# Tuning a minibinder against an archaeal zinc ribbon protein

A lone phenylalanine stands among the methionines of this binding site, an aromatic ring in a patch of flexible, greasy side chains. The site belongs to our target, a putative zinc ribbon domain-containing protein from Archaea.

Target sequence: MVDCESCGMPMEKLGDFGGGKMENRFCVHCCDGEGNLKSREEVRSGMARFMMSPEGETMLGRKIESIEEAEKLAEAHMSNMPAWKD

The starting minibinder, 91 residues long: GKILEKELKELEKAESLEEIARVFRKVLKRHREVLEKQGKPLNVPPFPFAGLYKQARKRGKVSEEEIAELKQMLRGLIKIARREEEKEKAQ

Every structure and every effect on binding described here comes from computation, not experiment. Each trial alters the working design, meaning the best one so far, and is compared with it. Residues belong to the binder unless marked as the target's.

## Trial 1: V44→F

With V44→F, the modelled complex seems about as tightly bound as before. Neither version settles into a reliable position on the target, so we cannot say what this loop residue touches. Valine stays.

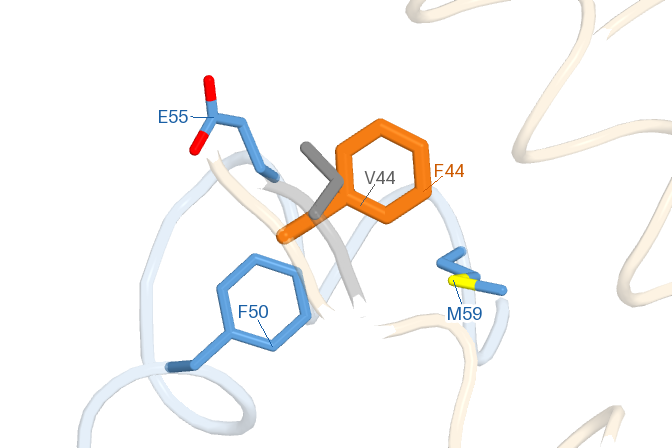
V44→F near target F50, E55 and M59, with the old side chain in gray, the new one in orange and target residues in blue. In every panel, a dashed line is a polar contact in that particular model; the text goes by what most predictions agree on, which may be fewer bonds.

## Trial 2: P45→Q

P45→Q improves predicted binding. The proline version has no dependable placement, whereas the glutamine rests against target H29. A longer, more flexible side chain may help this loop reach the histidine. Q45 enters the working design.

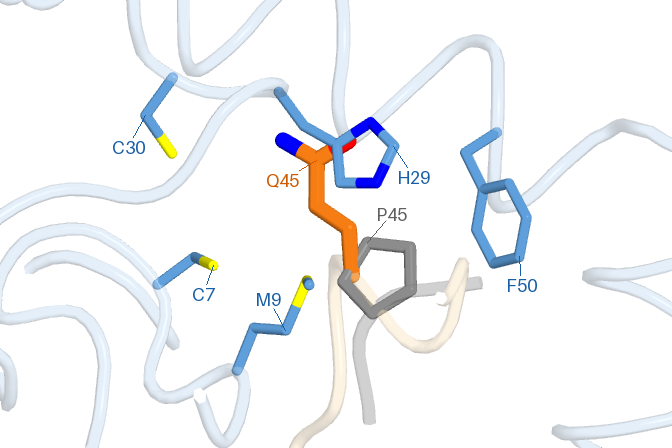
P45→Q with target C7, M9, H29, C30 and F50.

## Trial 3: Q55→K

Q55→K is probably a neutral change, by the prediction. In helix 3, Q55 leans on target N80, while the lysine finds no lasting partner. Losing that contact appears to cost little here, and the working design keeps Q55.

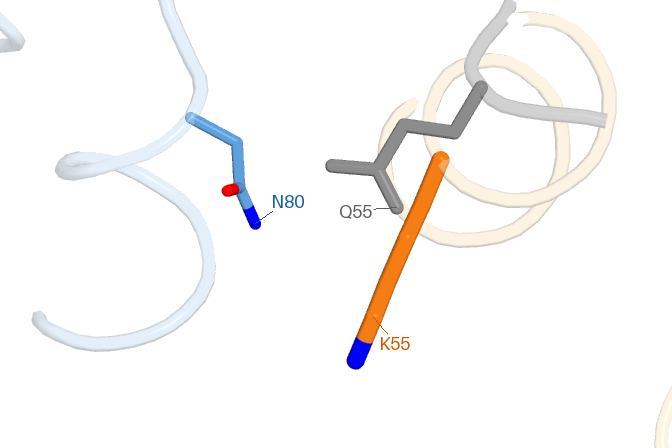
Q55→K beside target N80.

## Trial 4: L28→W

The L28→W variant is predicted to bind far more tightly than the working design. Both side chains reach from helix 2 to target P10, but tryptophan offers a broad aromatic face, often a good partner for a proline ring.

The surroundings shift too. R25 gains a salt bridge to target D3, and P46 settles against target C7 and G8. Meanwhile, R32 loses its links to target P10 and E12, and E36 leaves target K13. The benefit may come from this reseating as well as the ring itself. W28 is carried forward.

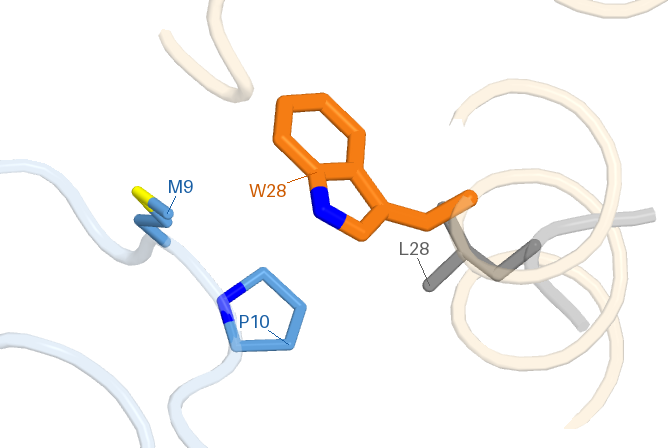
L28→W with target M9 and P10.

## Trial 5: F24→M + K79→L

The expectation is that F24→M + K79→L weakens binding. In helix 2, F24 touches target P10, a contact methionine does not sustain. In helix 4, leucine meets target T58 as lysine did.

The contacts that R25 and P46 gained in trial 4 disappear, and the older ones of R32 and E36 return. That suggests the missing aromatic ring matters, although the substitutions are not tested separately. Neither is kept.

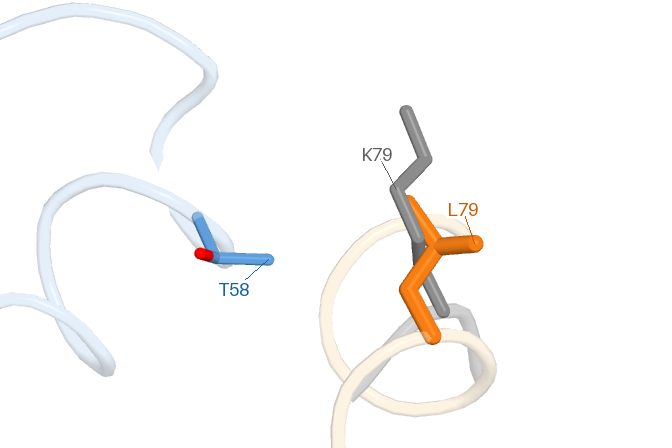
K79→L beside target T58.

## Trial 6: R83→L

Carrying R83→L, the binder is expected to attach much less firmly. R83, in helix 4, forms a hydrogen bond with target T58. Leucine's side chain cannot make that bond and finds no stable contact in its place.

The loop residue F47 also moves from target A74 and M78 to target F50 and M51, so the lost bond may help position more than its own helix. R83 stays.

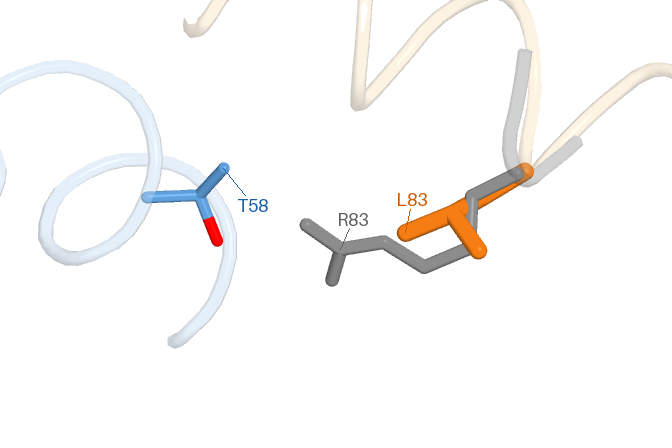
R83→L beside target T58.

## Trial 7: I80→S

With I80→S, the modelled complex seems far more loosely bound. I80, in helix 4, lies against target E55 and T58, whereas the small, polar serine only grazes the threonine. F47 again leaves target A74 and M78, and P46 loses target C7. Serine probably lacks the shape and nonpolar surface this spot needs, and it is dropped.

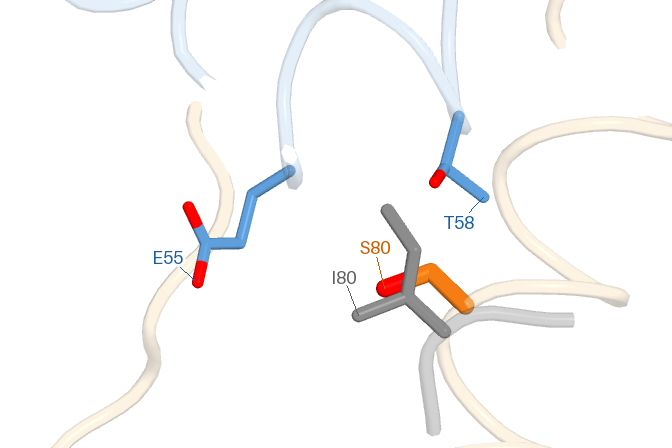
I80→S with target E55 and T58.

## Trial 8: N43→D + Q55→E

N43→D + Q55→E greatly weakens predicted binding. In the loop, N43 skims target F50 and E55, and aspartate makes similarly faint contact with target H29 and F50. At binder position 55, glutamate retains only a light touch on target N80.

Both substitutions add negative charge against an already acidic target, a plausible penalty that cannot be assigned to either alone. The working design is unchanged.

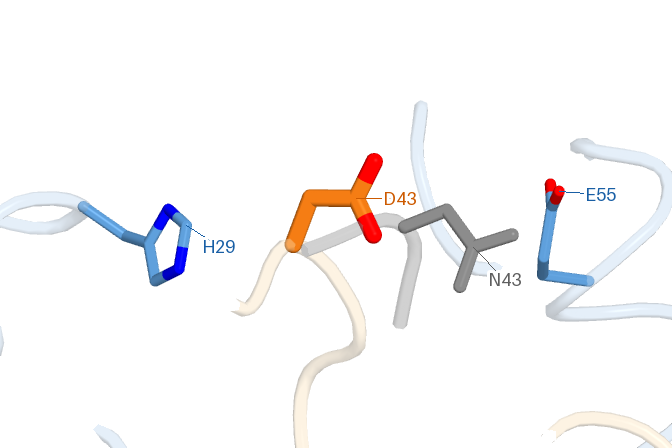
N43→D with target H29 and E55.

## Trial 9: I80→M

I80→M probably makes a much worse binder, according to the prediction. Methionine keeps isoleucine's contacts with target E55 and T58 and even reaches target M59. Yet P46 loses target C7, and F47 parts from target A74 and M78.

Being hydrophobic is apparently not enough here: isoleucine's compact, branched shape may set how the binder sits. I80 remains.

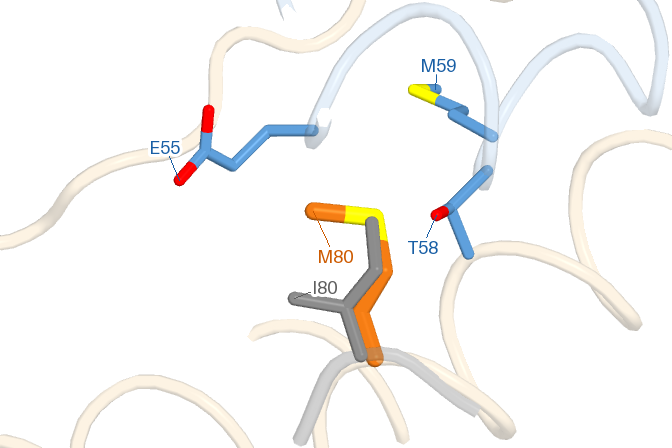
I80→M with target E55, T58 and M59.

## Trial 10: I80→H

The I80→H variant is predicted to bind far less tightly than the working design. Histidine touches target E55 but gives up target T58. P46 also loses target C7 and G8, and F47 loses target A74.

A small side chain, a flexible one and a ring all fare poorly, which strengthens the case for a specific fit to isoleucine. Histidine is set aside.

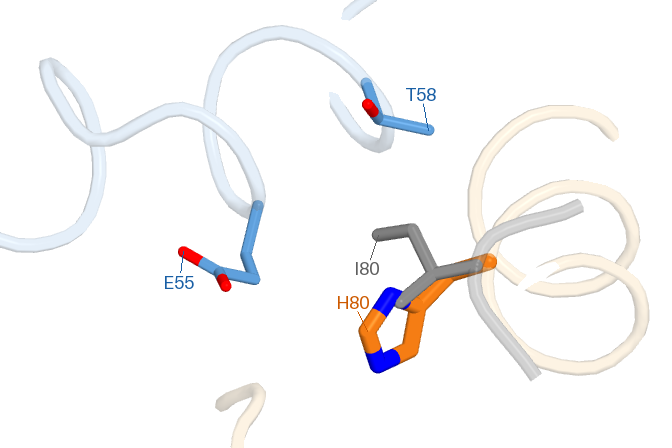
I80→H with target E55 and T58.

## Trial 11: Q55→K

The computed verdict is that Q55→K strengthens binding. This time lysine keeps glutamine's contact with target N80. Elsewhere, L42 picks up target M9, while L77 releases target M59.

The same substitution was neutral in trial 3, and the only sequence difference since then is W28. The shifted interface may put the lysine within useful reach, showing how a substitution's value can depend on its background. K55 joins the working design.

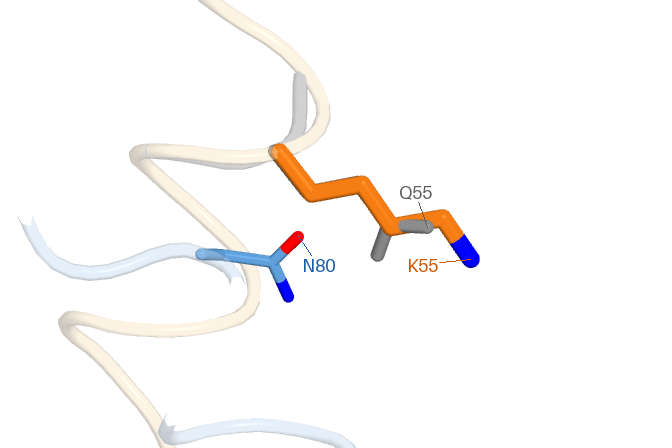
Q55→K beside target N80.

## Trial 12: R25→N + Q72→Y

Carrying R25→N + Q72→Y, the binder is expected to attach less firmly. In helix 2, asparagine replaces R25's salt bridge to target D3 with a simple contact on target M1. In helix 4, tyrosine lies against target M59, L60 and G61, which glutamine only brushed.

The added packing may fail to repay the lost charge pair, though the two effects are not separated. Both substitutions are discarded.

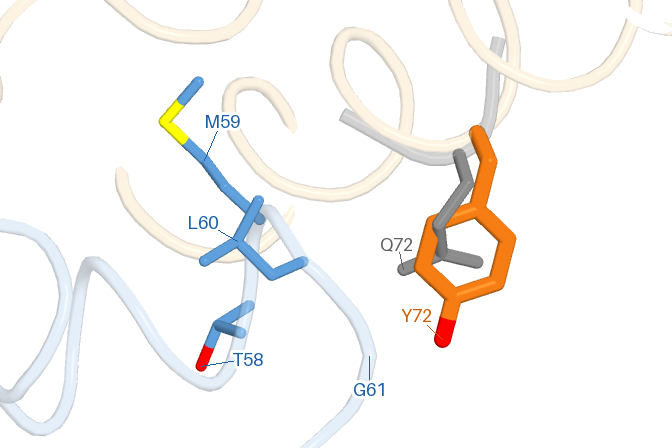
Q72→Y with target T58, M59, L60 and G61.

## Trial 13: A50→P

With A50→P, the modelled complex seems much more loosely bound. A50 sits early in helix 3 against target M81, while proline meets target G8 and H77 instead. Nearby, P46 loses target G8, and F47 loses target A74 and M78. Proline's rigid ring may crowd this junction and displace the preceding loop. Alanine stays.

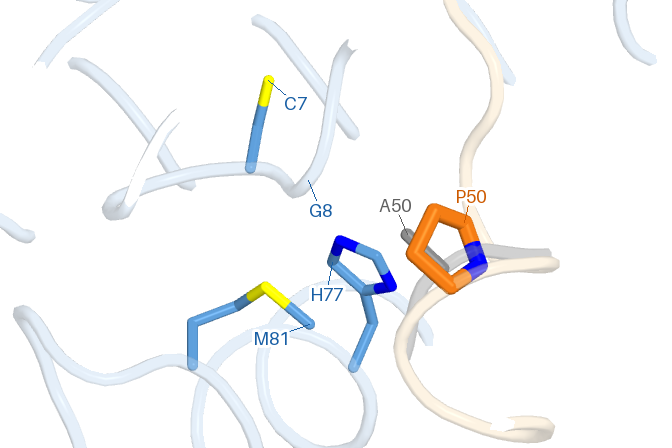
A50→P with target C7, G8, H77 and M81.

## Trial 14: M73→F

M73→F has essentially no effect on predicted binding. From helix 4, phenylalanine keeps methionine's contact with target M59 and adds target L60. W28, V44 and F47 also gain contacts with target methionines. The contacts do not explain why this brings no benefit. The working design retains M73.

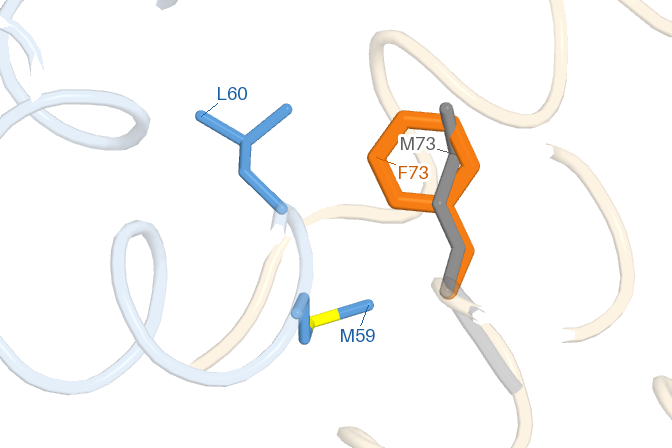
M73→F with target M59 and L60.

## Trial 15: Q38→M + Q45→R

Q38→M + Q45→R probably gives a better binder, by the prediction. Position 38, in helix 2, makes no persistent target contact with either side chain. In the loop, Q45 by now rests on target F50, and arginine extends across target H29, M47 and F50.

Arginine's long chain and flat, charged tip can suit both methionine and aromatic rings. That makes it the likelier contributor, but an indirect role for M38 cannot be excluded. Both are carried forward.

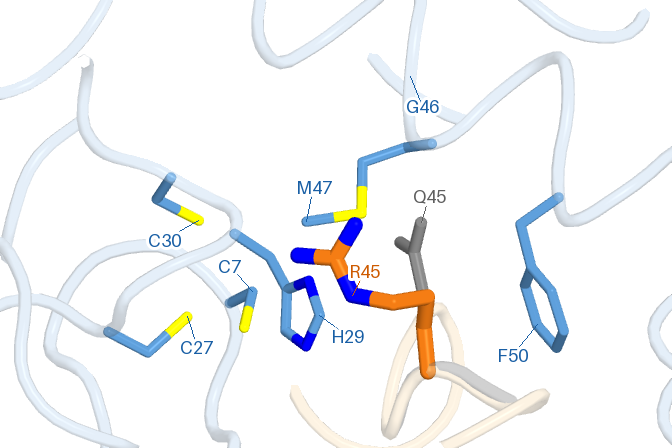
Q45→R amid target residues including H29, M47 and F50.

## Trial 16: R45→Y + P46→F

The R45→Y + P46→F variant is predicted to bind less tightly than the working design. Tyrosine keeps target F50 but exchanges target H29 and M47 for target E55. P46 fits against target C7, G8 and M9, whereas phenylalanine shifts to target M9 and P10, and F24 loses its hold on that proline.

Adjacent bulky rings, or the loss of proline's stiffness, may distort the loop. Neither substitution is adopted.

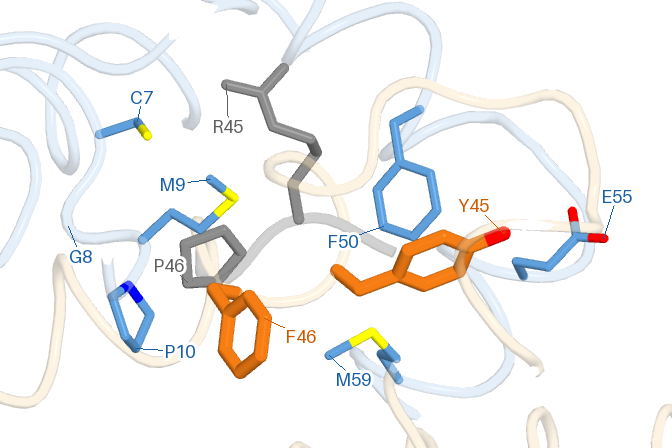
R45→Y + P46→F with target C7, G8, M9, P10, F50, E55 and M59.

## Trial 17: R45→F + K55→E

The expectation is that R45→F + K55→E sharply weakens binding. Phenylalanine retains target H29 and F50 but misses target M47. Glutamate still touches target N80, although neighboring K54 no longer does, and P46 loses target C7.

These contact changes look modest for so large a drop. Charge may matter more, since the pair removes two positive groups and adds a negative one. R45 and K55 stay.

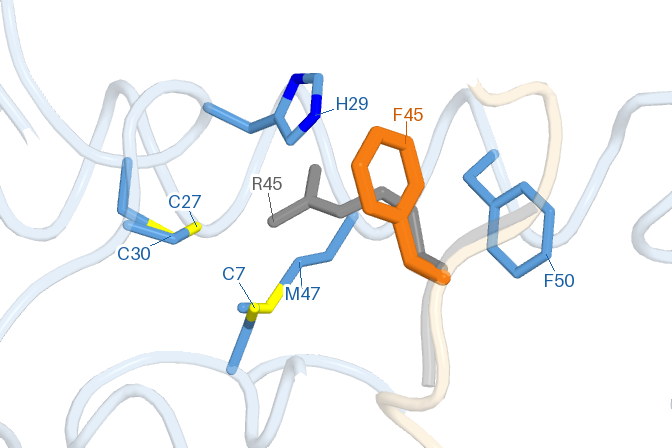
R45→F amid target residues including H29, M47 and F50.

## Trial 18: W28→L + L52→K

Carrying W28→L + L52→K, the binder is expected to attach far less firmly. Leucine at position 28 still meets target P10, while lysine in helix 3 loses L52's glancing contact with target H77. K54 replaces R25 as the salt-bridge partner of target D3, and V44 leaves target F50 and E55.

The result agrees with the preference for tryptophan in trial 4, though L52→K may share the blame. The pair is rejected.

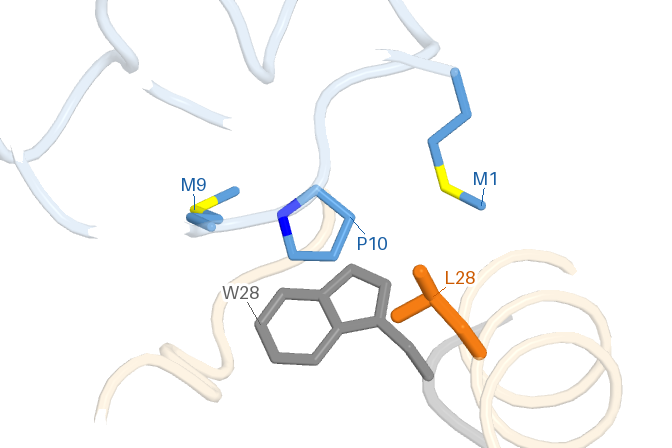
W28→L with target M1, M9 and P10.

## The final design: L28→W + Q38→M + P45→R + Q55→K

The best design overall comes from trial 15. Its predicted binding is far better than that of the start, and its interface is modelled with confidence.

Final sequence: GKILEKELKELEKAESLEEIARVFRKVWKRHREVLEKMGKPLNVRPFPFAGLYKKARKRGKVSEEEIAELKQMLRGLIKIARREEEKEKAQ

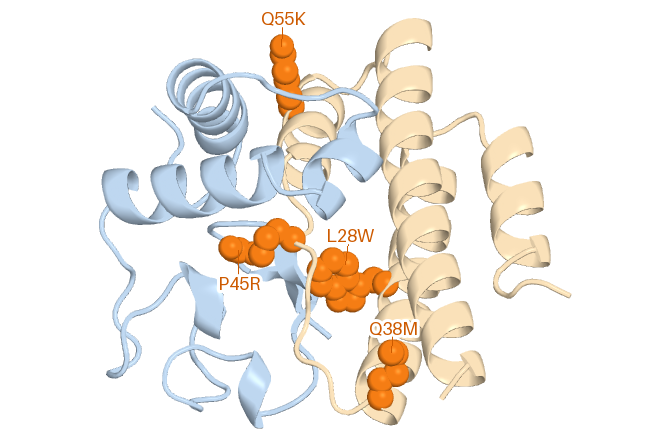
The whole final complex, with the target in pale blue, the binder in pale orange and side chains that differ from the start as orange spheres.

## What this target wants from a binder

On helix 2, the predictions favor aromatic side chains around target P10. The evidence is direct for W28 and suggestive for F24. Salt bridges accompany them, joining R25, R32 and E36 to target D3, D16 and K13, respectively.

In the loop, they favor a long arginine at 45 across target H29, M47 and F50, followed by a compact proline against target C7, G8 and M9, although both preferences rest on paired substitutions. F47 nestles among target M47, A74, H77 and M78. It is never substituted, but it slips from this seat in many of the largest predicted losses.

On helix 3, alanine is preferred to proline at 50, beside target M81, and lysine at 55 helps beside target N80 once W28 is present. On helix 4, the predictions strongly favor branched I80 and hydrogen-bonding R83, both meeting target T58.

They argue against replacing either of those two, and, less directly, against adding acidic residues at 43 and 55 or aromatic rings at 45 and 46. Extra hydrophobic contact alone is no guarantee: the favored side chains fit their own spot while leaving the loop seated on the target.